# Fitting an antibody to a helical face of an LprI domain

A glycine, with no side chain to cover its stretch of helix, marks this site on the lysozyme inhibitor LprI N-terminal domain-containing protein from Roseobacteraceae. The binder is an antibody Fv. All structures and binding effects here come from computation, not experiment.

Target sequence: MKTLICAVTFAALCSPLWGQVQGAEACLAKAMQNGTDPTLCLDAPDAACMDNAQETPVVSTSCFAENRAQWGAAIGKRMDMLPDTTDTTVARIEARYDVIGAMVQCDRIEALAKAASDLSGPQIALQKERCLARANALTYVRLFARTHPAVEDSQ

Starting design: VH: EVQLVQSGAEVKKPGSSVKVSCKASGGRKSGYSISWVRQAPGQGLEWMGVIILFLFKIDYAQKFQGRVTITADESTSTAYMELSSLRSEDTAVYYCARGPWYTPTGPLEYWGQGTLVTVSS VL: NFMLTQPHSVSESPGKTVTISCTRSSGDIVSRDVQWYQQRPGSAPTTVIYRNTLRPSGVPDRFSGSIDSSSNSASLTISGLKTEDEADYYCQSQGDSRFSMVFGGGTKLTVL

In silico complex, binder last:
């Protein structure tokens, strides 16, 4: 039973990456319906990467790098799905500049940590990767909110 | 699946220019990078530059600054690398390679088949 | 001017384990993710490790990557060597700027 479940359930998804993005979309849709803060949907993936931050910061950095990749792919995928309207053109422009601006802020945080903190090299790398992962996640949240329900209506 | 198909081999004289094309098909349509990497006969891989249209960025290796121009045409999903003032030491296989826009320093996930450029008189 | 230094060649017998090093001469390797590429003669490179330790789909788990912040180096380890692993291997990381890349000089792996 467990072998068949693994083969059927995880043959194409032997990576947890896909579940993280799809679970977040359901969470975001519910937050939009309920009028609650959609950024709370990002807390679980972020917290999961912090489990090893003290003992093994390299492991936590790799975890955040994977979150960054998932959110980056989700941004691209959603932009591909959007119809060509003025509202979606605005949303695409906003997402590009949100990412560019956030990358600059993450660079600034790194530079300040190197200049003015007692953090080790691995701890600074962790902080930067968390910053970049959260930047992509927040960009996705904003893109989702700006284009929901335009994508779902067009489907 | 993502495929990168490059233009055919070229023979060039010193002092001339070459423009190699790289057409992408399959996979995500928005948000990727194209890097150019060359390999001289019997030598290692050498990064030349990258274009990341999603970020409005083009960057070149210092060694090629002033001689290389990387461009892209979104409507045809084609990137181009032009190398000018060719010398015999520019004889190499030139690869295009595609990576995610959100990790601009690698990995290079998909590679073209390579284009041999021979510079001889 | 090699920012990433690899051994020129390594060799080992089938079934054994080999480790290929990649040492960075400037800037911290811990903040500059390392990729490893395999290149067989006449073919384009393919990724075997990305972001220091991760395997792309289809790469066997006998390929593993690691980094060591104290020596500022990365390593590719291939266990259970097969003759099909005979190839050139390149490490790659961030270069001098946010968007630049640098490759190591390459390591020829011979499986005797």
């Amino acid at each position: 039973m467990k072998t068949l479940i693994c083969a059927v359930t995880f043959a194409a998804l032997c990576s947890p990456l896909w579940g993280q993005v799809q679970g977040a979309e359901a969470c975001l849709a519910k937050a939009m319906q309920n009028g609650t803060d959609p950024t709370l949907c990002l807390d679980a993936p972020d917290a999961a990467c912090m489990d090893n931050a003290q003992e093994t910061p390299v492991v936590s950095t790799s975890c955040f790098a994977e979150n960054r990749a998932q959110w980056g792919a989700a941004i691209g995928k959603r932009m591909d799905m959007l119809p060509d309207t003025t509202d979606t053109t605005v949303a695409r422009i906003e997402a590009r500049y949100d990412v560019i601006g956030a990358m600059v802020q993450c660079d600034r945080i790194e530079a300040l940590a190197k200049a003015a903190s007692d953090l080790s090299g691995p701890q600074i790398a962790l902080q930067k990767e968390r910053c970049l992962a959260r930047a992509n996640a927040l960009t996705y949240v904003r893109l989702f909110a700006r284009t929901h329900p335009a994508v779902e209506d067009s489907q | 699946e993502v495929q990168l198909v490059q233009s055919g081999a070229e023979v060039k004289k010193p002092g001339s220019s070459v423009k190699v094309s790289c057409k992408a098909s399959g996979g995500r349509k928005s948000g990727y990078s194209i890097s150019w990497v060359r390999q001289a006969p019997g030598q290692g891989l050498e990064w030349m530059g990258v274009i990341i249209l999603f970020l409005f960025k083009i960057d070149y290796a210092q060694k090629f600054q002033g001689r290389v121009t990387i461009t892209a045409d979104e409507s045809t999903s084609t990137a181009y690398m032009e190398l000018s003032s060719l010398r015999s030491e520019d004889t190499a296989v030139y690869y295009c390679a595609r990576g995610p826009w959100y990790t601009p320093t690698g990995p290079l996930e998909y590679w073209g088949q390579g284009t041999l450029v021979t510079v001889s008189s | 001017n090699f920012m990433l230094t690899q051994p020129h060649s390594v060799s080992e017998s089938p079934g054994k384990t080999v480790t290929i090093s990649c040492t960075r001469s400037s800037g911290d390797i811990v903040s500059r993710d390392v990729q490893w590429y395999q290149q067989r003669p006449g073919s384009a490179p393919t990724t075997v490790i990305y972001r220091n330790t991760l395997r792309p789909s289809g790469v066997p788990d006998r390929f593993s990557g690691s980094i060591d912040s104290s020596s500022n180096s990365a390593s590719l380890t291939i266990s259970g060597l097969k003759t099909e692993d005979e190839a050139d291997y390149y490490c790659q990381s961030q270069g001098d700027s946010r968007f630049s890349m640098v490759f190591g000089g390459g390591t020829k792996l011979t499986v005797l």

The prefixes H: and L: mark the antibody's heavy and light chains, and target residues have no prefix. Numbering is sequential along each chain. Each variant is built on, and compared with, the best design so far, called the reference.

At the start, CDR-H1 meets Asp80, CDR-H2 lies against Met79, Arg96 and Met103, and CDR-H3 covers the glycine, Gly72. Light-chain arginines pair with Glu66 and Asp107.

## Heavy-chain loops from Arg68 to Asp80

What does H:Ser30His do in CDR-H1?

Result: The variant ranks about level with the start, which remains the reference. Histidine keeps serine's backbone and side-chain hydrogen bonds to Asp80 and adds packing against Met79 and Asp80. Either polar residue seems to satisfy the aspartate.

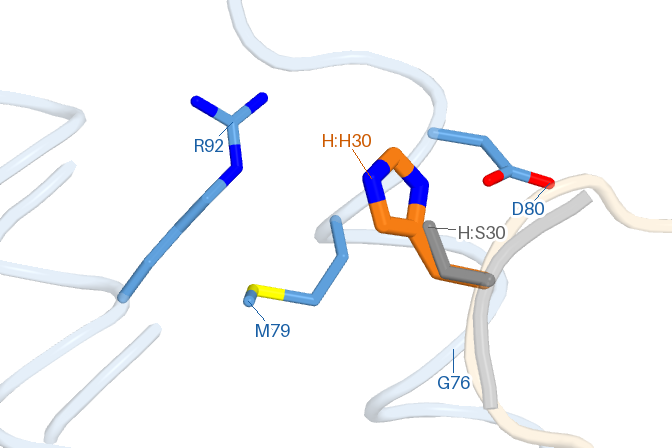
H:Ser30His, with the old side chain gray, the new one orange, and target residues Gly76, Met79, Asp80 and Arg92 blue. Each close-up shows one of several predicted models, with close polar atoms joined by dashes; only those that persist from model to model count as bonds in the text.

How does H:Thr103Glu fare in CDR-H3?

Result: The modelled interface improves greatly, and this becomes the reference. Threonine only grazes Arg68, whereas glutamate forms a salt bridge with it. Longer reach and a complementary charge probably account for the gain.

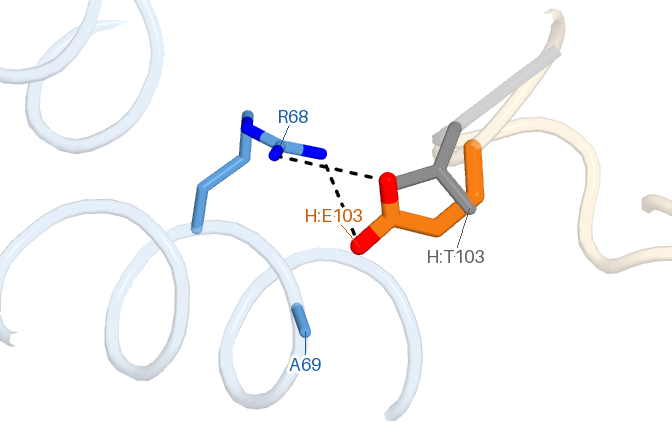
H:Thr103Glu beside Arg68 and Ala69.

Back in CDR-H1, what follows from H:Arg28His?

Result: It scores about the same and is not kept. Arginine rests against Ala73 and Gly76, while histidine leans on Lys77 and hydrogen-bonds to Asp80. CDR-H3 also gains hydrogen bonds to the target's backbone, so added contacts need not mean a higher rank.

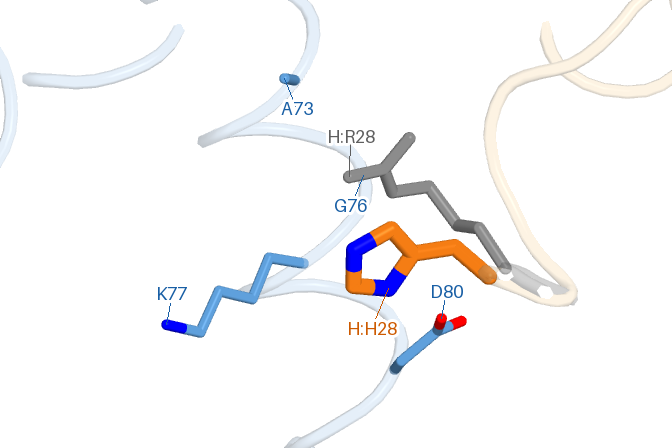
H:Arg28His with Ala73, Gly76, Lys77 and Asp80.

## CDR-H2 and the first loop of each chain

What happens when H:Leu55Trp is combined with L:Arg32Asp?

Result: The pair ranks far worse and is dropped. Leucine touches Met103, and tryptophan spreads onto Arg96 and Ile100 as well. L:Arg32 has a salt bridge with Glu110, close to the like charges of Lys114 and Lys128, but aspartate finds no lasting partner. The antibody shifts, and H:Tyr102 comes off Ala69 and Ala73. The bulky indole may force that movement, though the two replacements cannot be judged separately.

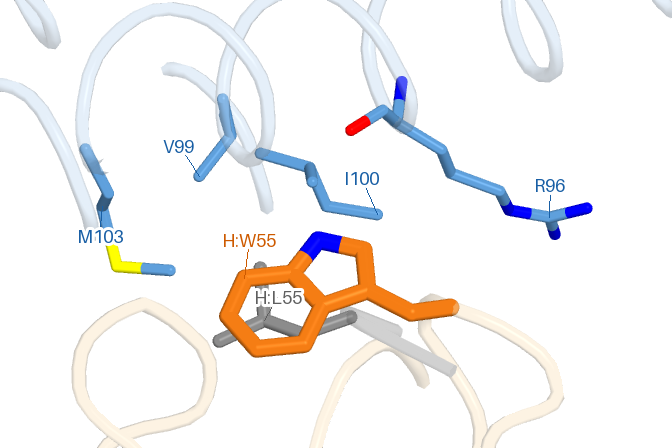
H:Leu55Trp among Arg96, Val99, Ile100 and Met103.

What comes of trading an acid for a ring in CDR-L1, with L:Asp33Phe?

Result: This replacement is predicted to improve binding greatly and is carried forward. Aspartate makes only glancing contact with Arg68, while phenylalanine settles against Thr61, Ala65 and Glu129. Their methyl and methylene groups plausibly suit a nonpolar ring better than a carboxylate, which is costly to remove from water.

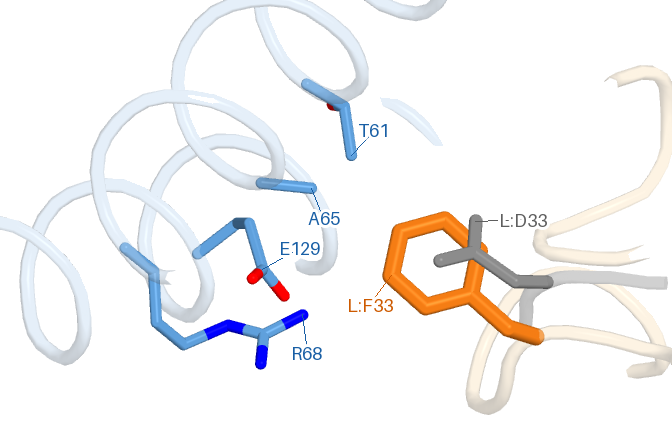
L:Asp33Phe with Thr61, Ala65, Arg68 and Glu129.

How do H:Arg28Ser and H:Leu53Pro perform together?

Result: The variant scores above the reference and takes its place. Serine exchanges arginine's contact, now with Lys77, for a hydrogen bond to Asp80. Neither leucine nor proline at H:53 holds a steady contact, but neighbouring H:Phe54 gains a backbone hydrogen bond to Arg96. Proline may help shape the loop, although neither replacement is tested alone.

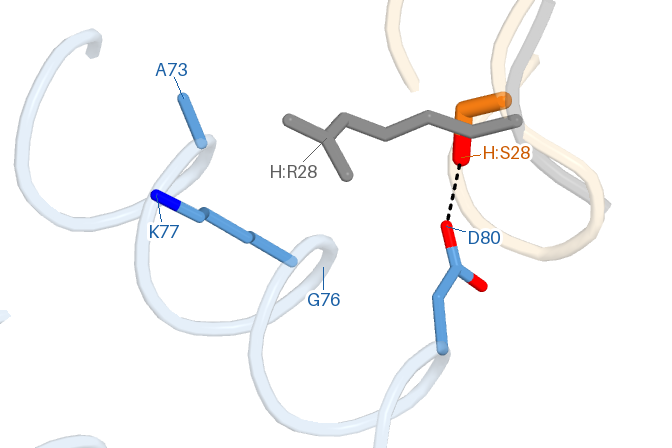
H:Arg28Ser near Ala73, Gly76, Lys77 and Asp80.

## Asp107 and the periphery

What is the effect of H:Ser33Thr together with L:Arg98Ser?

Result: The ranking hardly moves, and neither is retained. Position H:33 has no stable target contact with either side chain. In CDR-L3, serine replaces the salt bridge to Asp107 with a hydrogen bond and gives up packing on Met103. It also removes a positive charge near Lys128, so losses and gains may cancel.

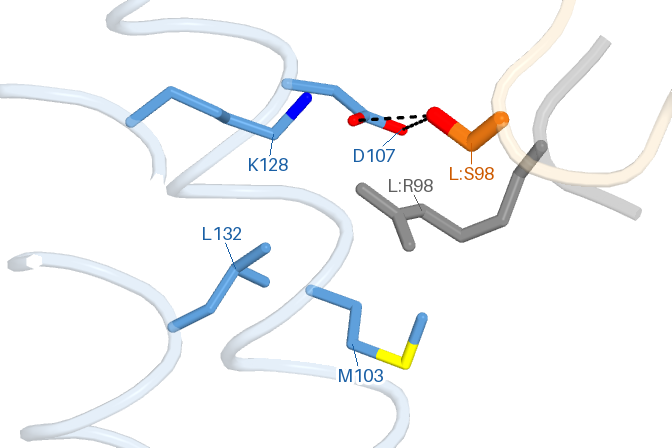
L:Arg98Ser with Met103, Asp107, Lys128 and Leu132.

Does L:Ser57Asp, in CDR-L2, make a difference?

Result: Predicted binding is essentially unchanged, and serine stays. Neither residue engages the target consistently, so the added charge probably faces solvent.

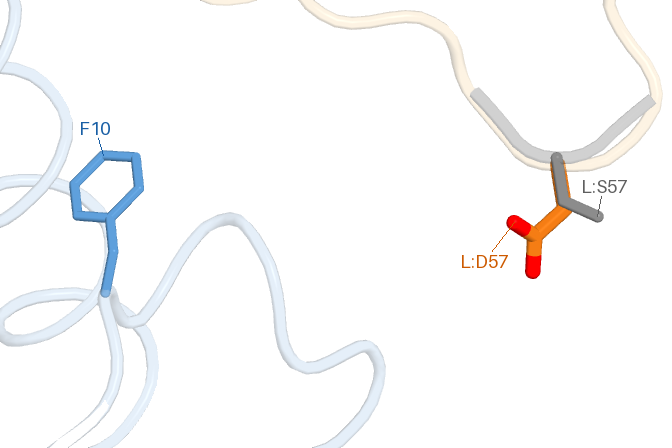
L:Ser57Asp, shown with target residue Phe10.

What about the longer acid, L:Ser57Glu?

Result: It too scores level with the reference and is set aside. An extra methylene still gives the carboxylate no steady partner.

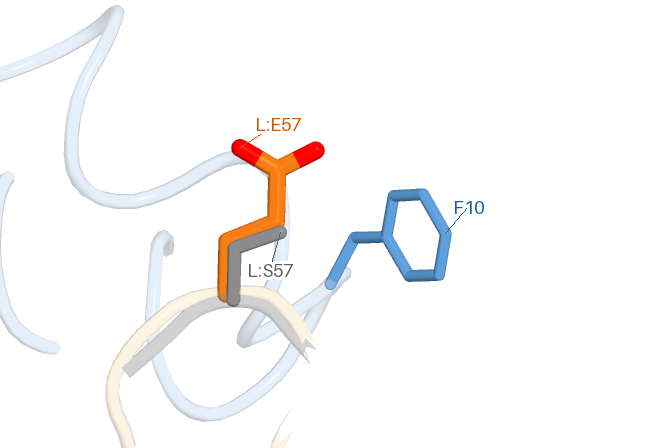
L:Ser57Glu, shown with target residue Phe10.

## Around Gly72, Arg96 and Met103

What happens when H:Tyr102Phe removes a hydroxyl from CDR-H3?

Result: The modelled interface holds steady, and tyrosine remains. Both rings lie over Ala69, Gly72 and Ala73, and both residues bond to Arg68 through their backbone. The hydroxyl appears dispensable.

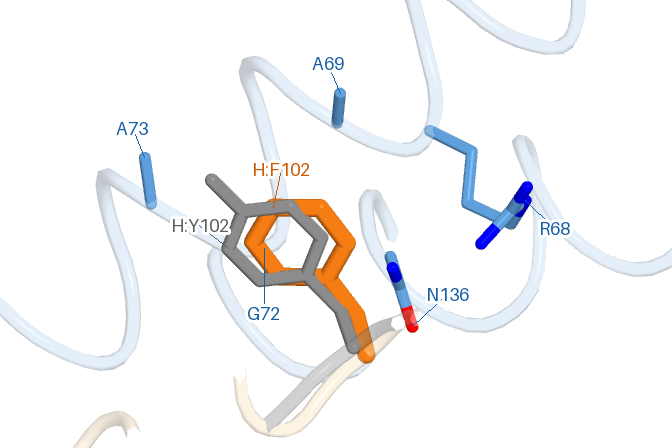
H:Tyr102Phe with Arg68, Ala69, Gly72, Ala73 and Asn136.

And when H:Phe56Gly removes a whole side chain from CDR-H2?

Result: The variant ranks better and becomes the reference. Phenylalanine lies against Arg96, which glycine scarcely reaches. However, H:Pro53 gains a backbone hydrogen bond to Arg96, and H:Phe54 now touches Val99. Losing the ring may let the loop settle more favorably.

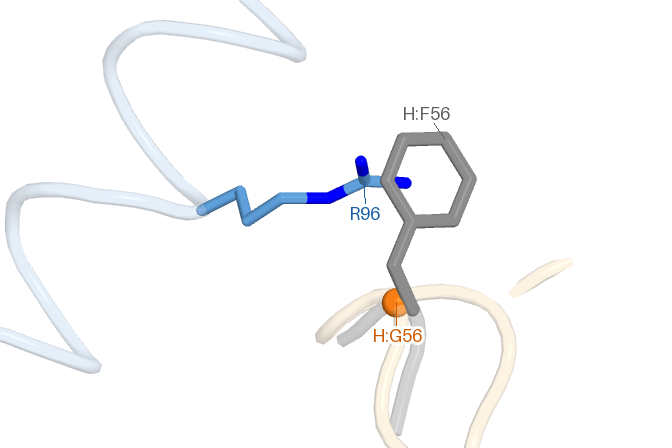
H:Phe56Gly next to Arg96.

How does the design respond to H:Leu55Ile plus L:Arg51Gly?

Result: The modelled interface deteriorates sharply, and the reference stands. Isoleucine leaves leucine's partners, Val99 and Met103, for Ile100 and a backbone hydrogen bond to Arg96. In CDR-L2, glycine loses arginine's salt bridge with Glu66 and its contact with Ala65. The antibody changes position, and H:Phe54 parts from Ile75 and Val99. The lost charge pair, isoleucine's branching near the backbone, or both could be responsible.

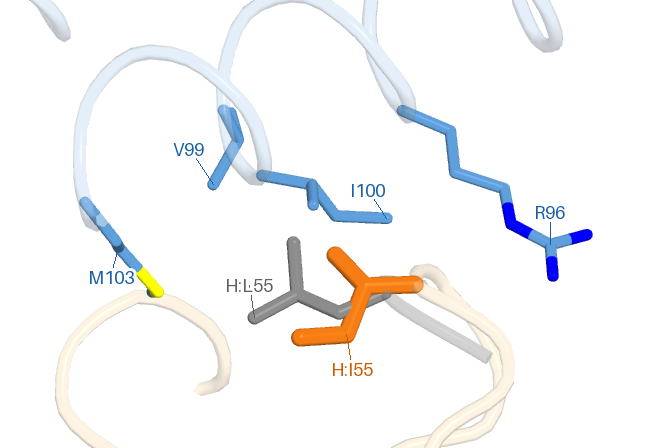
H:Leu55Ile among Arg96, Val99, Ile100 and Met103.

What does a nonpolar replacement, L:Arg98Met, do in CDR-L3?

Result: It ranks alongside the reference and is not adopted. Methionine gives up the Asp107 salt bridge, stays against Met103 and adds Val104. Nonpolar packing may compensate, but the earlier serine variant also suggests that this bridge is optional.

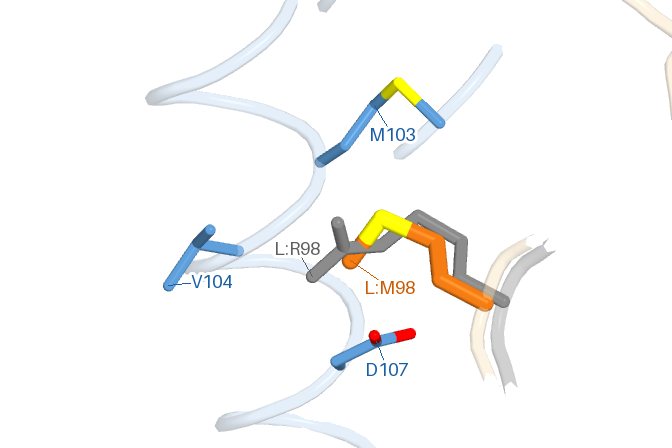
L:Arg98Met beside Met103, Val104 and Asp107.

How does H:Trp101Leu fare in CDR-H3?

Result: It is predicted to impair binding severely, so tryptophan stays. The indole fits against Gly72, Ile75, Val99 and Asn136 and donates a hydrogen bond to the backbone of Gly72. Leucine keeps no stable contact. CDR-H2 suffers too, as H:Phe54 loses Ile75 and Val99 and H:Pro53 loses its bond to Arg96. Tryptophan probably fills the space over the glycine and supports the adjacent loop.

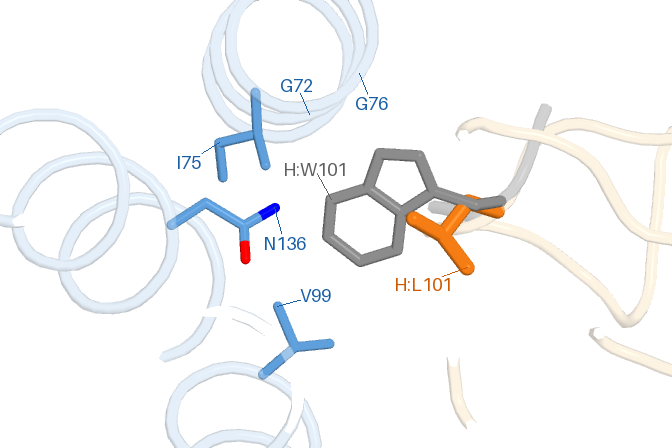
H:Trp101Leu with Gly72, Ile75, Gly76, Val99 and Asn136.

## Charges near Arg96 and Glu110

What follows when H:Gly56Arg puts a long, charged side chain into CDR-H2?

Result: The variant scores much like the reference, which keeps glycine. Arginine lies against Arg96 despite their like charges, and the H:Pro53 bond to Arg96 disappears. Neither small size nor that bond therefore seems required, and the contacts do not fully explain glycine's advantage over phenylalanine.

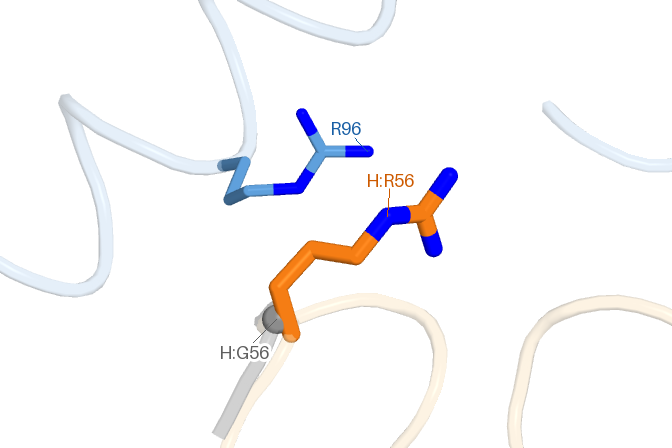
H:Gly56Arg next to Arg96.

What does L:Arg32Tyr change in CDR-L1?

Result: Predicted binding stays about the same, and arginine is retained. Tyrosine has no persistent contact, so the Glu110 salt bridge goes, along with the positive charge near Lys114 and Lys128. Attraction and repulsion may roughly balance here. Losing this bridge alone is thus unlikely to explain the decline with H:Leu55Trp and L:Arg32Asp.

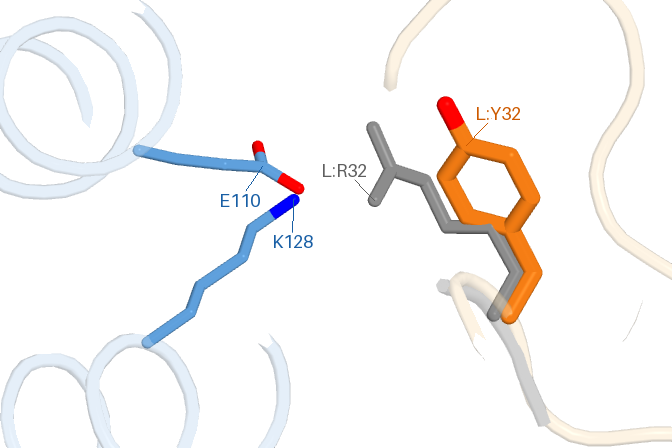
L:Arg32Tyr with Glu110 and Lys128.

## The whole interface

The best design carries H:Arg28Ser, H:Leu53Pro, H:Phe56Gly, H:Thr103Glu and L:Asp33Phe. It ranks far better than the start, and its interface is predicted with confidence.

Final design: VH: EVQLVQSGAEVKKPGSSVKVSCKASGGSKSGYSISWVRQAPGQGLEWMGVIIPFLGKIDYAQKFQGRVTITADESTSTAYMELSSLRSEDTAVYYCARGPWYEPTGPLEYWGQGTLVTVSS VL: NFMLTQPHSVSESPGKTVTISCTRSSGDIVSRFVQWYQQRPGSAPTTVIYRNTLRPSGVPDRFSGSIDSSSNSASLTISGLKTEDEADYYCQSQGDSRFSMVFGGGTKLTVL

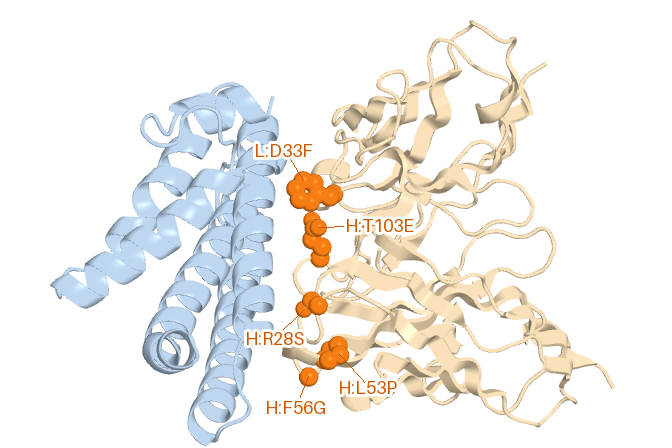
The final complex, with the target pale blue, the binder pale orange and side chains that differ from the start as orange spheres.

The predictions most clearly favor tryptophan at H:101 over Gly72, glutamate at H:103 to pair with Arg68, and phenylalanine at L:33 against Thr61, Ala65 and Glu129. Either tyrosine or phenylalanine serves at H:102.

Around this core, the favored design offers Asp80 hydrogen bonds from CDR-H1 and covers Ile75, Met79, Val99 and Met103 with nonpolar H:Phe54 and H:Leu55. H:Ser28 and H:Pro53 are supported only as a pair, and H:56 does better with glycine than phenylalanine while also accepting arginine. Positions H:30, L:57 and L:98 tolerate the replacements tried, and L:32 tolerates tyrosine.

The predictions argue against shrinking H:Trp101 to leucine. They also favor keeping H:Leu55 and the salt bridge from L:Arg51 to Glu66, although that evidence comes only from paired replacements that shift the antibody on its target.